Reading a Nanobody Interface on a Mycobacterial Carrier Domain

We start from a nanobody of 118 residues set against the carrier domain-containing protein of Mycobacterium sp. shizuoka-1. Carrier domains are small helical proteins that ferry intermediates on a flexible arm attached to a serine. Everything reported here, structures and outcomes alike, is a model's prediction and not a laboratory measurement. Residues are numbered sequentially along each chain.

Target sequence: MGTVDEKMNAAIRSALRLDSSVDLTTLEYHESPGWDSVGHMALVAALELEFDCMLDTDEILEMNSYARITSIMAGHV

Starting nanobody: QVQLVEYGGGSVQAGGYLRLSCVASGSTSGILGYGWYRQAPGKERELVASIVLLDFTLYADSVKGRFTISRDNAKNTVYLQMNSLKPEDTAVYYCAAVALLGTIQKYWGQGTQVTVSS

Predicted structure:
């Protein structure tokens, strides 16, 4: 796990209010506690701040699981 | 539609402290989070600290334990308390905000210089 994954995971845990006991790899939008539409906007803001980037509308809409977050953010390193 | 203005920069000796503030105006009700970034001459801009929603904070490793980000929602202001300053903290510090105004938008202040002499 690289430094990029550490920043990403910290942003996810912060935005969705998840402690260390939660396995992030299982997260799904609207299935995981805290990942509703409000949590999603917080997640986008946290990621944009941590990666100093702007996510486009397609990326924001497609970002619905941990694997998708990982894939999308890999393009913003 | 969101304007950000940084205050509180200046010169200080190593070991000193400064408090930066960033005042947001305009369509501020849509702001989701703020970040403080810094850029030294010839270097890439880096995130120093961020605060999302009310109090979800993250810090760069180089400033953990020395810097604190906070916000005052009534004043639409975000702060960066910088303690135990080092010469390597010398940079222009920028405030940024991420806001939902139809779509997700990012806004930047003009920057404020922080100089730490040894």
């Amino acid at each position: 796990m690289g430094t990029v994954d550490e920043k990403m995971n910290a942003a996810i845990r912060s935005a969705l209010r998840l402690d260390s006991s939660v396995d992030l790899t299982t997260l799904e939008y609207h299935e995981s506690p805290g990942w509703d539409s409000v949590g999603h906007m917080a997640l986008v803001a946290a990621l944009e701040l941590e990666f100093d980037c702007m996510l486009d509308t397609d990326e924001i809409l497609e970002m619905n699981s941990y694997a998708r977050i990982t894939s999308i953010m890999a393009g913003h390193v | 539609q969101v304007q950000l203005v940084e205050y509180g920069g200046g010169s200080v000796q190593a070991g000193g402290y400064l408090r930066l503030s960033c005042v947001a105006s305009g369509s501020t009700s849509g702001i989701l989070g703020y970040g403080w970034y810094r850029q030294a001459p010839g270097k890439e801009r880096e995130l120093v600290a961020s605060i999302v929603l009310l109090d979800f904070t993250l810090y760069a490793d180089s400033v953990k334990g020395r810097f604190t980000i906070s916000r005052d929602n009534a004043k639409n202001t975000v702060y960066l308390q910088m303690n135990s300053l080092k010469p390597e903290d010398t940079a222009v510090y920028y405030c940024a905000a991420v806001a939902l105004l139809g779509t997700i938008q990012k806004y930047w202040g003009q920057g404020t210089q922080v100089t730490v002499s040894s």

In the starting model, the binder lies across target helices and a nearby loop. Its CDR2 reaches furthest along one side: V52 and L53 rest on target A42, F56 meets S14, A15 and R17, and L58 sits among A10, A11, S14 and E50. CDR3 covers the other side, with I104 against M41, V44 and I60. At the polar edge, binder R45 and K106 both form salt bridges with target D52. For each variant below, try to guess the outcome from the chemistry before reading on.

1. The first variant carries L53N, in CDR2. The leucine rests on target A42. Here is the call for L53N: binding is predicted to be up, and the variant becomes the incumbent. The N53 side chain hydrogen-bonds to the backbone of A15, while the residue's own backbone bonds to R17. Contacts from L47 to L49 and from L58 to A11 are lost. A likely reason for the gain is that the amide can form a hydrogen bond that leucine cannot.

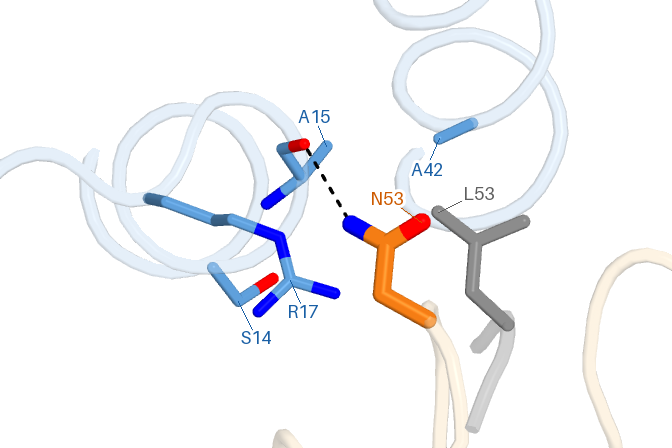
Close-up of L53N, with the old side chain in gray, the new one in orange and target residues S14, A15, R17 and A42 in blue. Throughout, dashed lines are the polar contacts of just the one model drawn; the discussion ignores those that don't recur across predictions.

2. Two CDR2 mutations come together: S50M, where the serine touches target L49, and V52W, where the valine lies on A42 and A46. It is this pair that is being evaluated, and the resulting binder is predicted to be a much looser one than the incumbent, which stays. The model finds no trustworthy placement for either new side chain. Both are much larger than what they replace, so crowding is a plausible cause, but the two effects cannot be separated.

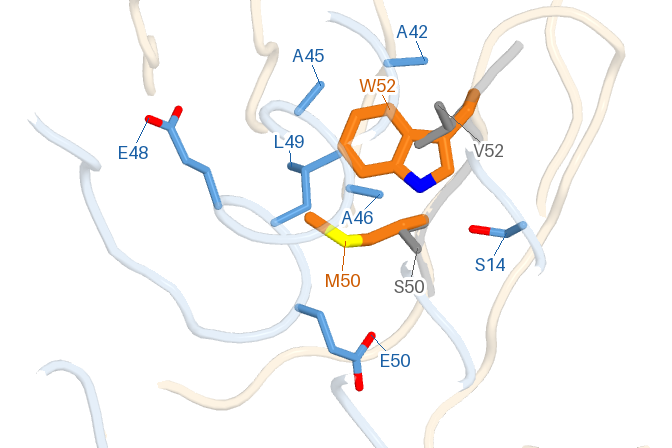
Close-up of V52W and S50M, the variant laid onto the earlier design's pose, with target residues including A42, A46 and L49.

3. Three CDR2 mutations arrive at once: V52T, N53L and F56S. Here V52 lies on target A42 and A46, N53 holds the A15 and R17 hydrogen bonds, and F56 touches S14. Scoring the trio suggests better binding to the target, and it becomes the incumbent. T52 keeps A42, L53 returns to A42, and the S56 side chain hydrogen-bonds to the backbone of S14. Neighboring L54 gains V38 and A42. The added nonpolar contact around A42 may help, though no single mutation can claim the credit.

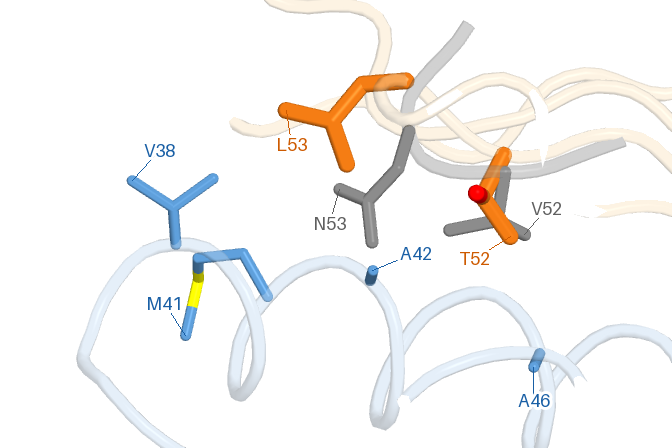
Close-up of N53L and V52T, the old binder laid onto the new pose, with target residues V38, M41, A42 and A46.

4. L58F tests the far end of CDR2, where the leucine contacts target A10 and S14. The L58F change is predicted to hurt binding badly, so the incumbent stays. No reliable placement emerges for F58. The mutation stands alone, so the loss belongs to it; the aromatic ring is probably too bulky for this spot.

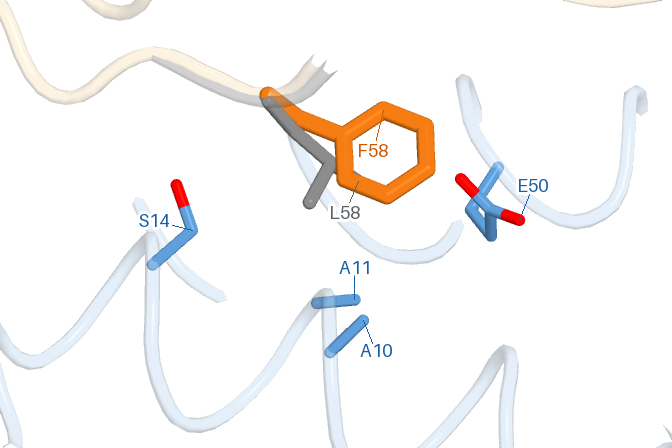
Close-up of L58F, the variant laid onto the earlier design's pose, with target residues A10, A11, S14 and E50.

5. S56R replaces the small serine whose side chain hydrogen-bonds to the backbone of target S14. With S56R, binding is predicted to come out far weaker than for the incumbent, which is kept. The model cannot settle the arginine. Again the mutation is alone, and a reasonable inference is that a long, positive side chain is unwelcome so near the target's own R17.

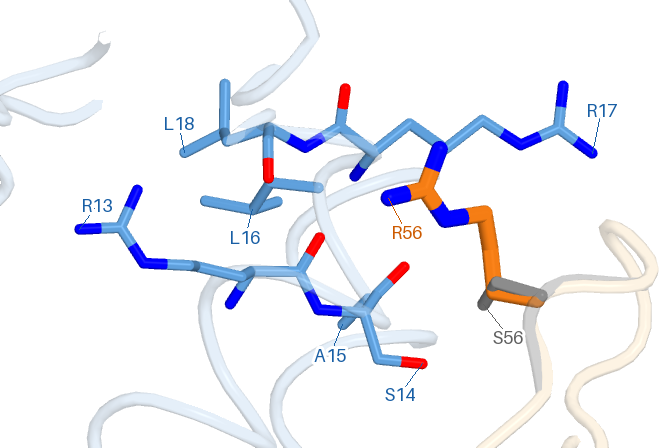
Close-up of S56R, the variant laid onto the earlier design's pose, with target residues including S14, A15 and R17.

6. This variant combines L53H, D55L and I104L. L53 rests on target A42, D55 sits near R17 with little real contact, and I104 lies against V44 and I60. Set against the incumbent, its predicted binding is found to be far inferior, and the incumbent stays. H53 touches M41 and A42, L55 is as loosely placed as D55 was, and L104 keeps I60 but loses V44. V98 also leaves A45, and K106 drops a hydrogen bond to the C53 backbone. These modest losses do not fully explain so large a drop.

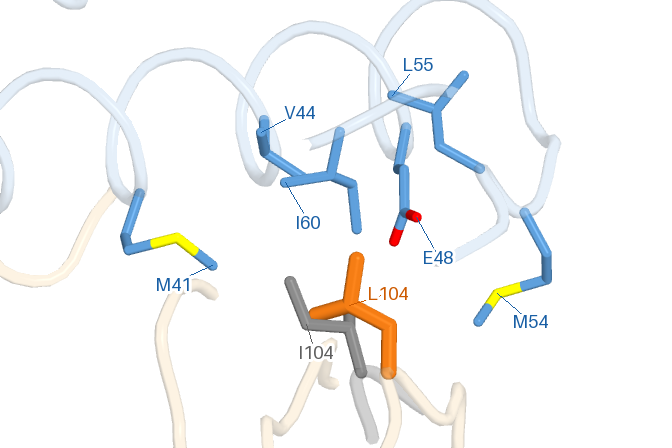
Close-up of I104L, with target residues including M41, V44, E48 and I60.

7. I104F, in CDR3, swaps the isoleucine touching target V44 and I60 for an aromatic residue. Here is the call for I104F: predicted binding is flat, and the incumbent stays. F104 keeps both contacts and adds M41. Elsewhere, L47 lets go of L49, and the side chains of S56 and K106 lose their hydrogen bonds to the backbones of S14 and E48. The larger ring's extra contact may simply be offset by those losses.

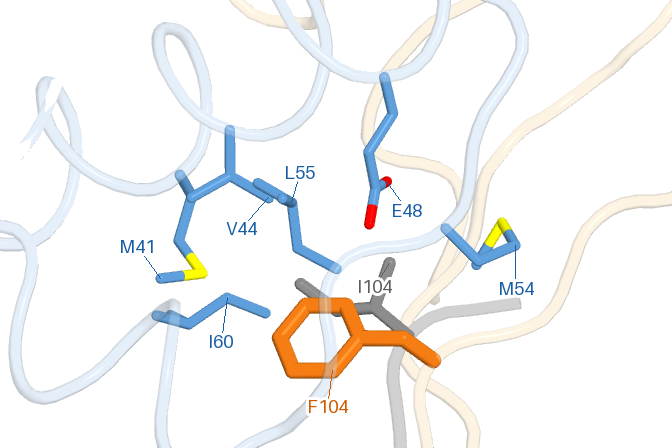
Close-up of I104F, with target residues including M41, V44, E48 and I60.

8. L58T, V98R and Q105L are combined. L58 contacts target A10 and S14, V98 nestles against A45, E48 and L49, and Q105 only skirts M54. It is this trio that is being evaluated, and the resulting binder is predicted to be far looser than the incumbent, which stays. None of the new side chains is placed reliably. Putting a charge beside nonpolar A45 and L49 may be part of the trouble, but the mutations are not tested apart.

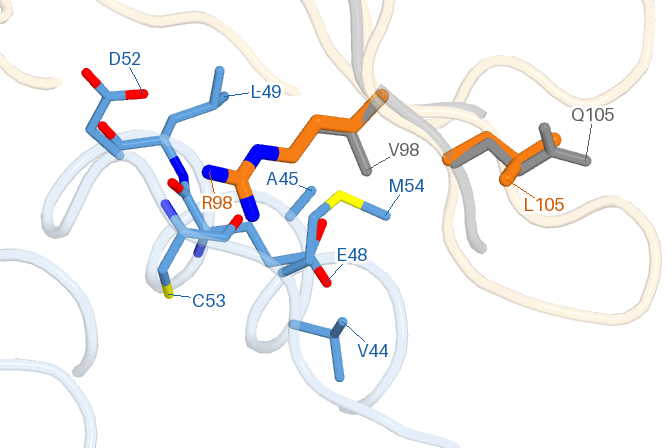
Close-up of V98R and Q105L, the variant laid onto the earlier design's pose, with target residues including A45, E48, L49 and M54.

9. D55E and S56H change neighbors in CDR2. D55 hovers near target R17, and the S56 side chain hydrogen-bonds to the backbone of S14. Scoring the pair suggests poorer binding to the target, so the incumbent stays. E55 finds no steady partner. H56 hydrogen-bonds to the backbones of S14 and A15 and touches both residues as well as R17. The richer contacts at position 56 do not explain the decline.

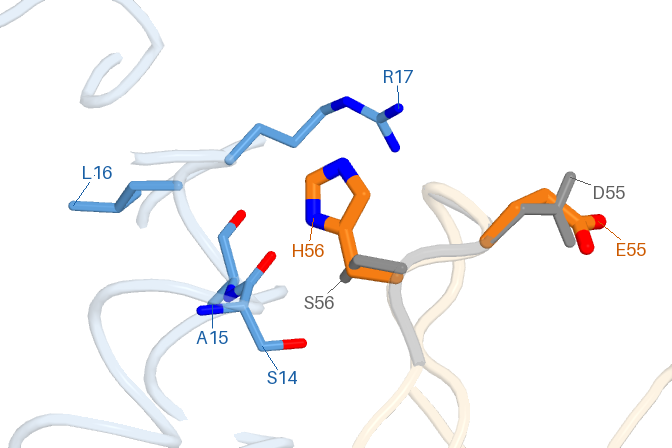
Close-up of S56H and D55E, with target residues S14, A15, L16 and R17.

10. S56T and I104R are paired. S56 hydrogen-bonds to the backbone of target S14, and I104 covers V44 and I60. The change is predicted to help binding, and this variant becomes the incumbent. R104 forms a salt bridge with E48 while still touching I60; T56 contacts S14, A15 and R17 but loses the hydrogen bond. Some contacts from L32, V98 and K106 disappear. The attraction between R104 and acidic E48 is a likely contributor, though T56 could share the credit.

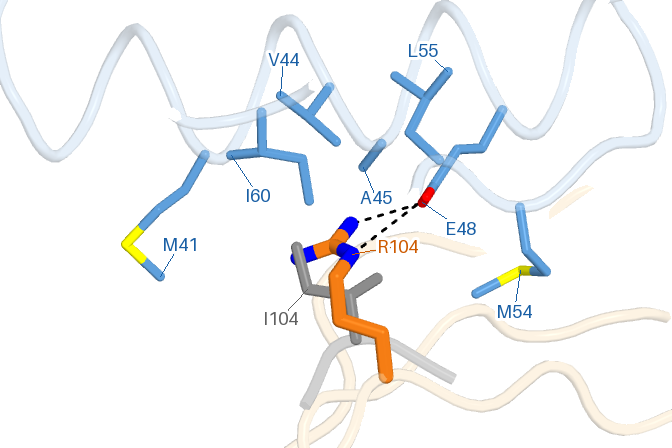
Close-up of I104R, with target residues including V44, E48 and I60.

11. Y34N and G35L alter CDR1, where both original residues lie close to target L49 without firm contact. With this pair, binding is predicted to come out far weaker than for the incumbent, which stays. The model offers no dependable position for either residue. Leucine is much bulkier than glycine and might disturb the loop, but the contacts cannot confirm this or separate the two mutations.

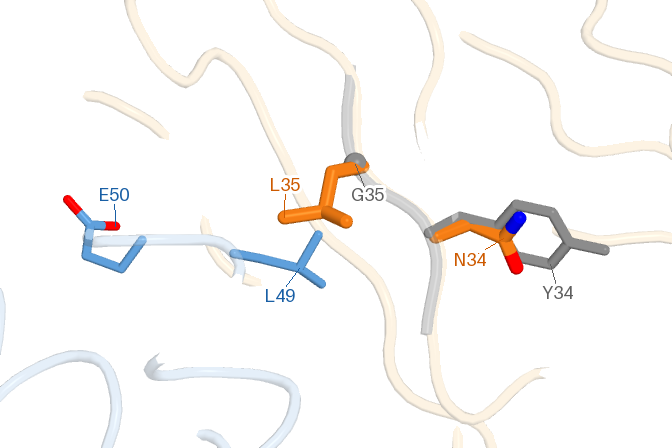
Close-up of G35L and Y34N, the variant laid onto the earlier design's pose, with target residues L49 and E50.

12. T56L, L58R and K106R come together. T56 touches target S14, A15 and R17; L58 covers A10 and A11; K106 forms a salt bridge with D52 and contacts M54. The variant is set against the incumbent, and its predicted binding is found to be inferior, so the incumbent stays. L56 keeps its predecessor's contacts, R58 gains a salt bridge with E50, and R106 keeps the one with D52 while adding hydrogen bonds to the E48 and C53 backbones. However, T52 loses A42, and L54 loses its backbone hydrogen bond to R17. The new polar contacts apparently do not compensate.

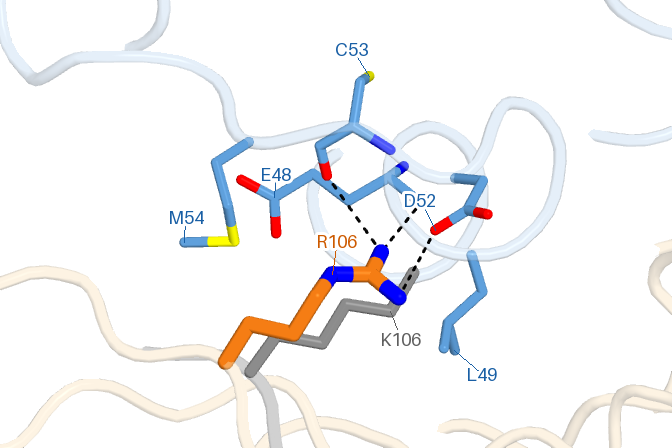
Close-up of K106R, with target residues E48, L49, D52, C53 and M54.

13. L54K and T56E both sit in CDR2. L54 covers target V38 and A42 and bonds to R17 through its backbone; T56 touches S14, A15 and R17. Here is the call for the pair: binding is predicted to be sharply down, and the incumbent stays. K54 keeps the backbone bond but trades V38 and A42 for R17, while E56 forms a salt bridge with R17. T52 and L53 also lose A42. Giving up this nonpolar contact probably costs more than the new charge pair returns.

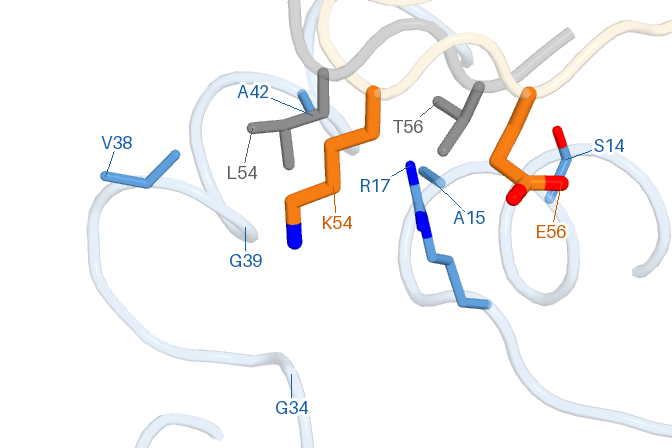
Close-up of L54K and T56E, with target residues including S14, R17, V38 and A42.

14. L32Q and T52D join CDR1 and CDR2 changes. L32 lies loosely beside target M41 and A45, and T52 rests on A42. It is this pair that is being evaluated, and the resulting binder is predicted to be a far looser one than the incumbent, which stays. Neither new side chain has a reliable placement. Both mutations bring more polar groups to a nonpolar surface, which may be why, though their shares are unknown.

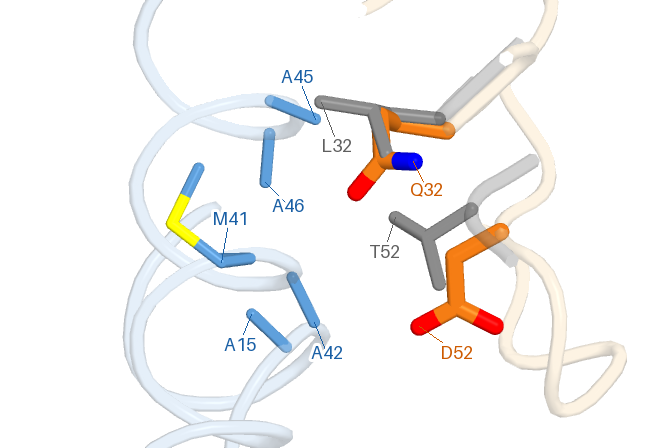
Close-up of T52D and L32Q, with target residues A15, M41, A42, A45 and A46.

15. S50G and T56S both trim CDR2. S50 touches target L49, and T56 contacts S14, A15 and R17. Scoring the pair suggests better binding to the target, and it becomes the incumbent. G50 and S56 stay near the same residues but with only slight contact. Elsewhere, L32 gains M41, L58 exchanges A10 for A46, and V98 exchanges L49 for A45, while W108 loses D52. Smaller side chains may let the neighbors settle better, but the contacts do not settle the matter.

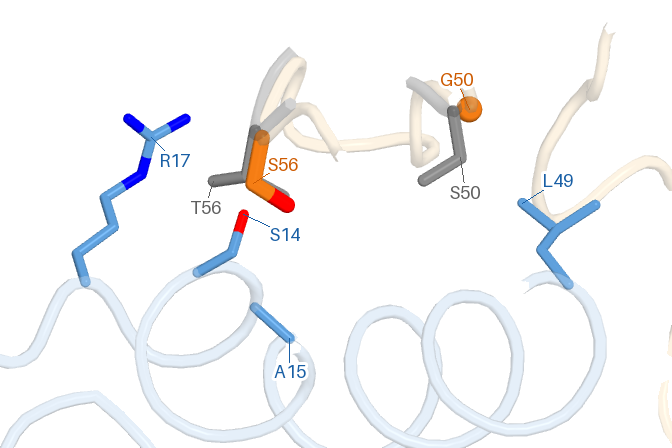
Close-up of T56S and S50G, with target residues S14, A15, R17 and L49.

16. S56N and L58V are combined. S56 lies loosely near target S14, A15 and R17, while L58 covers A11 and A46. The change is predicted to hurt binding, and the incumbent stays. The N56 side chain hydrogen-bonds to the S14 backbone and touches A15, but V58 gives up A11 and A46 for E50. Valine's shorter side chain may explain that lost coverage, although the pair is not separated.

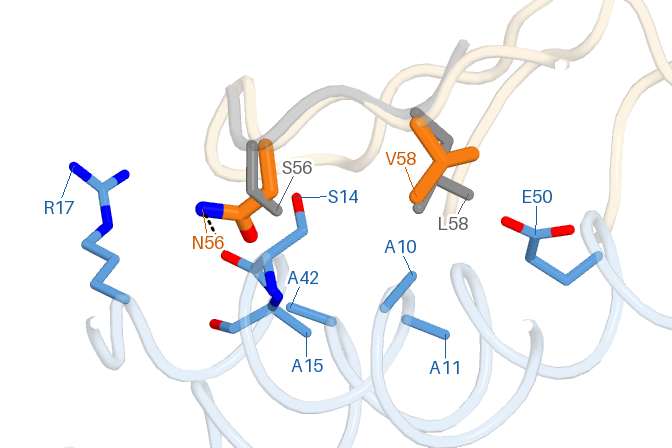
Close-up of L58V and S56N, with target residues including A11, S14, A15 and E50.

17. I51V shortens a CDR2 side chain that only approaches target L49. With I51V, binding is predicted to come out about equal to the incumbent, which stays. V51 remains just as marginal. A small change in size, made where there is little contact, would be expected to matter little.

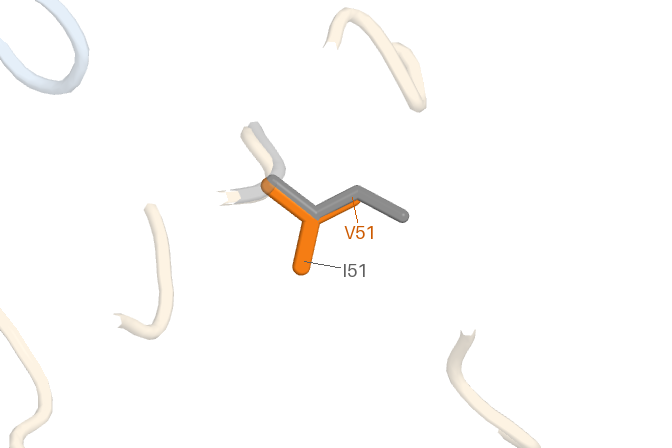
Close-up of I51V, with no target residue close enough to be drawn.

The best design overall is therefore the variant from paragraph 15. It differs from the starting nanobody by S50G, V52T, F56S and I104R, and is predicted to bind far better.

Final nanobody: QVQLVEYGGGSVQAGGYLRLSCVASGSTSGILGYGWYRQAPGKERELVAGITLLDSTLYADSVKGRFTISRDNAKNTVYLQMNSLKPEDTAVYYCAAVALLGTRQKYWGQGTQVTVSS

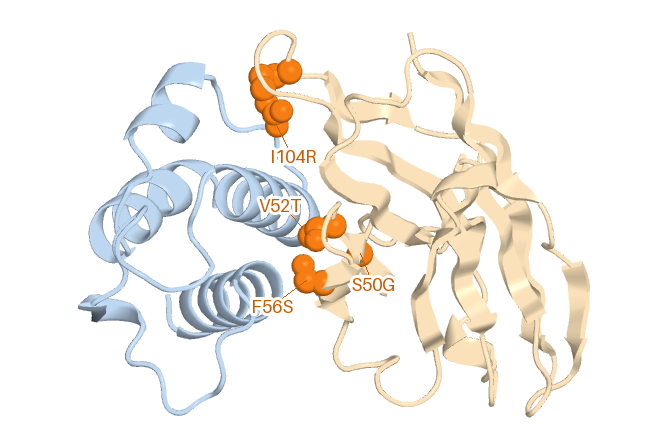
The whole final complex, target in pale blue and binder in pale orange, with side chains that differ from the start shown as orange spheres.

What does this target want from a binder? The predictions favor a nonpolar CDR2 center over target V38, M41 and A42, with leucines at 53 and 54. Position 53 also accepts asparagine in one setting. Threonine suits position 52; tryptophan and aspartate appear only in variants that fare much worse, each with a companion mutation.

Position 58 favors leucine. Phenylalanine alone is predicted to be very damaging, and threonine, arginine and valine all appear in losing combinations. Position 56 favors a small side chain, serine or threonine: arginine alone is strongly disfavored, and larger or charged alternatives bring no gain in their combinations. At position 50, glycine or serine is the safer choice.

On the CDR3 side, arginine at 104 is favored for its pairing with target E48, while isoleucine and phenylalanine there are predicted to be about equal. Keep valine at 98 near A45. Keep R45 and K106 facing D52; arginine at 106 preserves that salt bridge, but its own effect is unresolved. Above all, avoid bulk in tight places and charge over the nonpolar helix surface, and do not assume that an extra hydrogen bond or salt bridge means tighter predicted binding.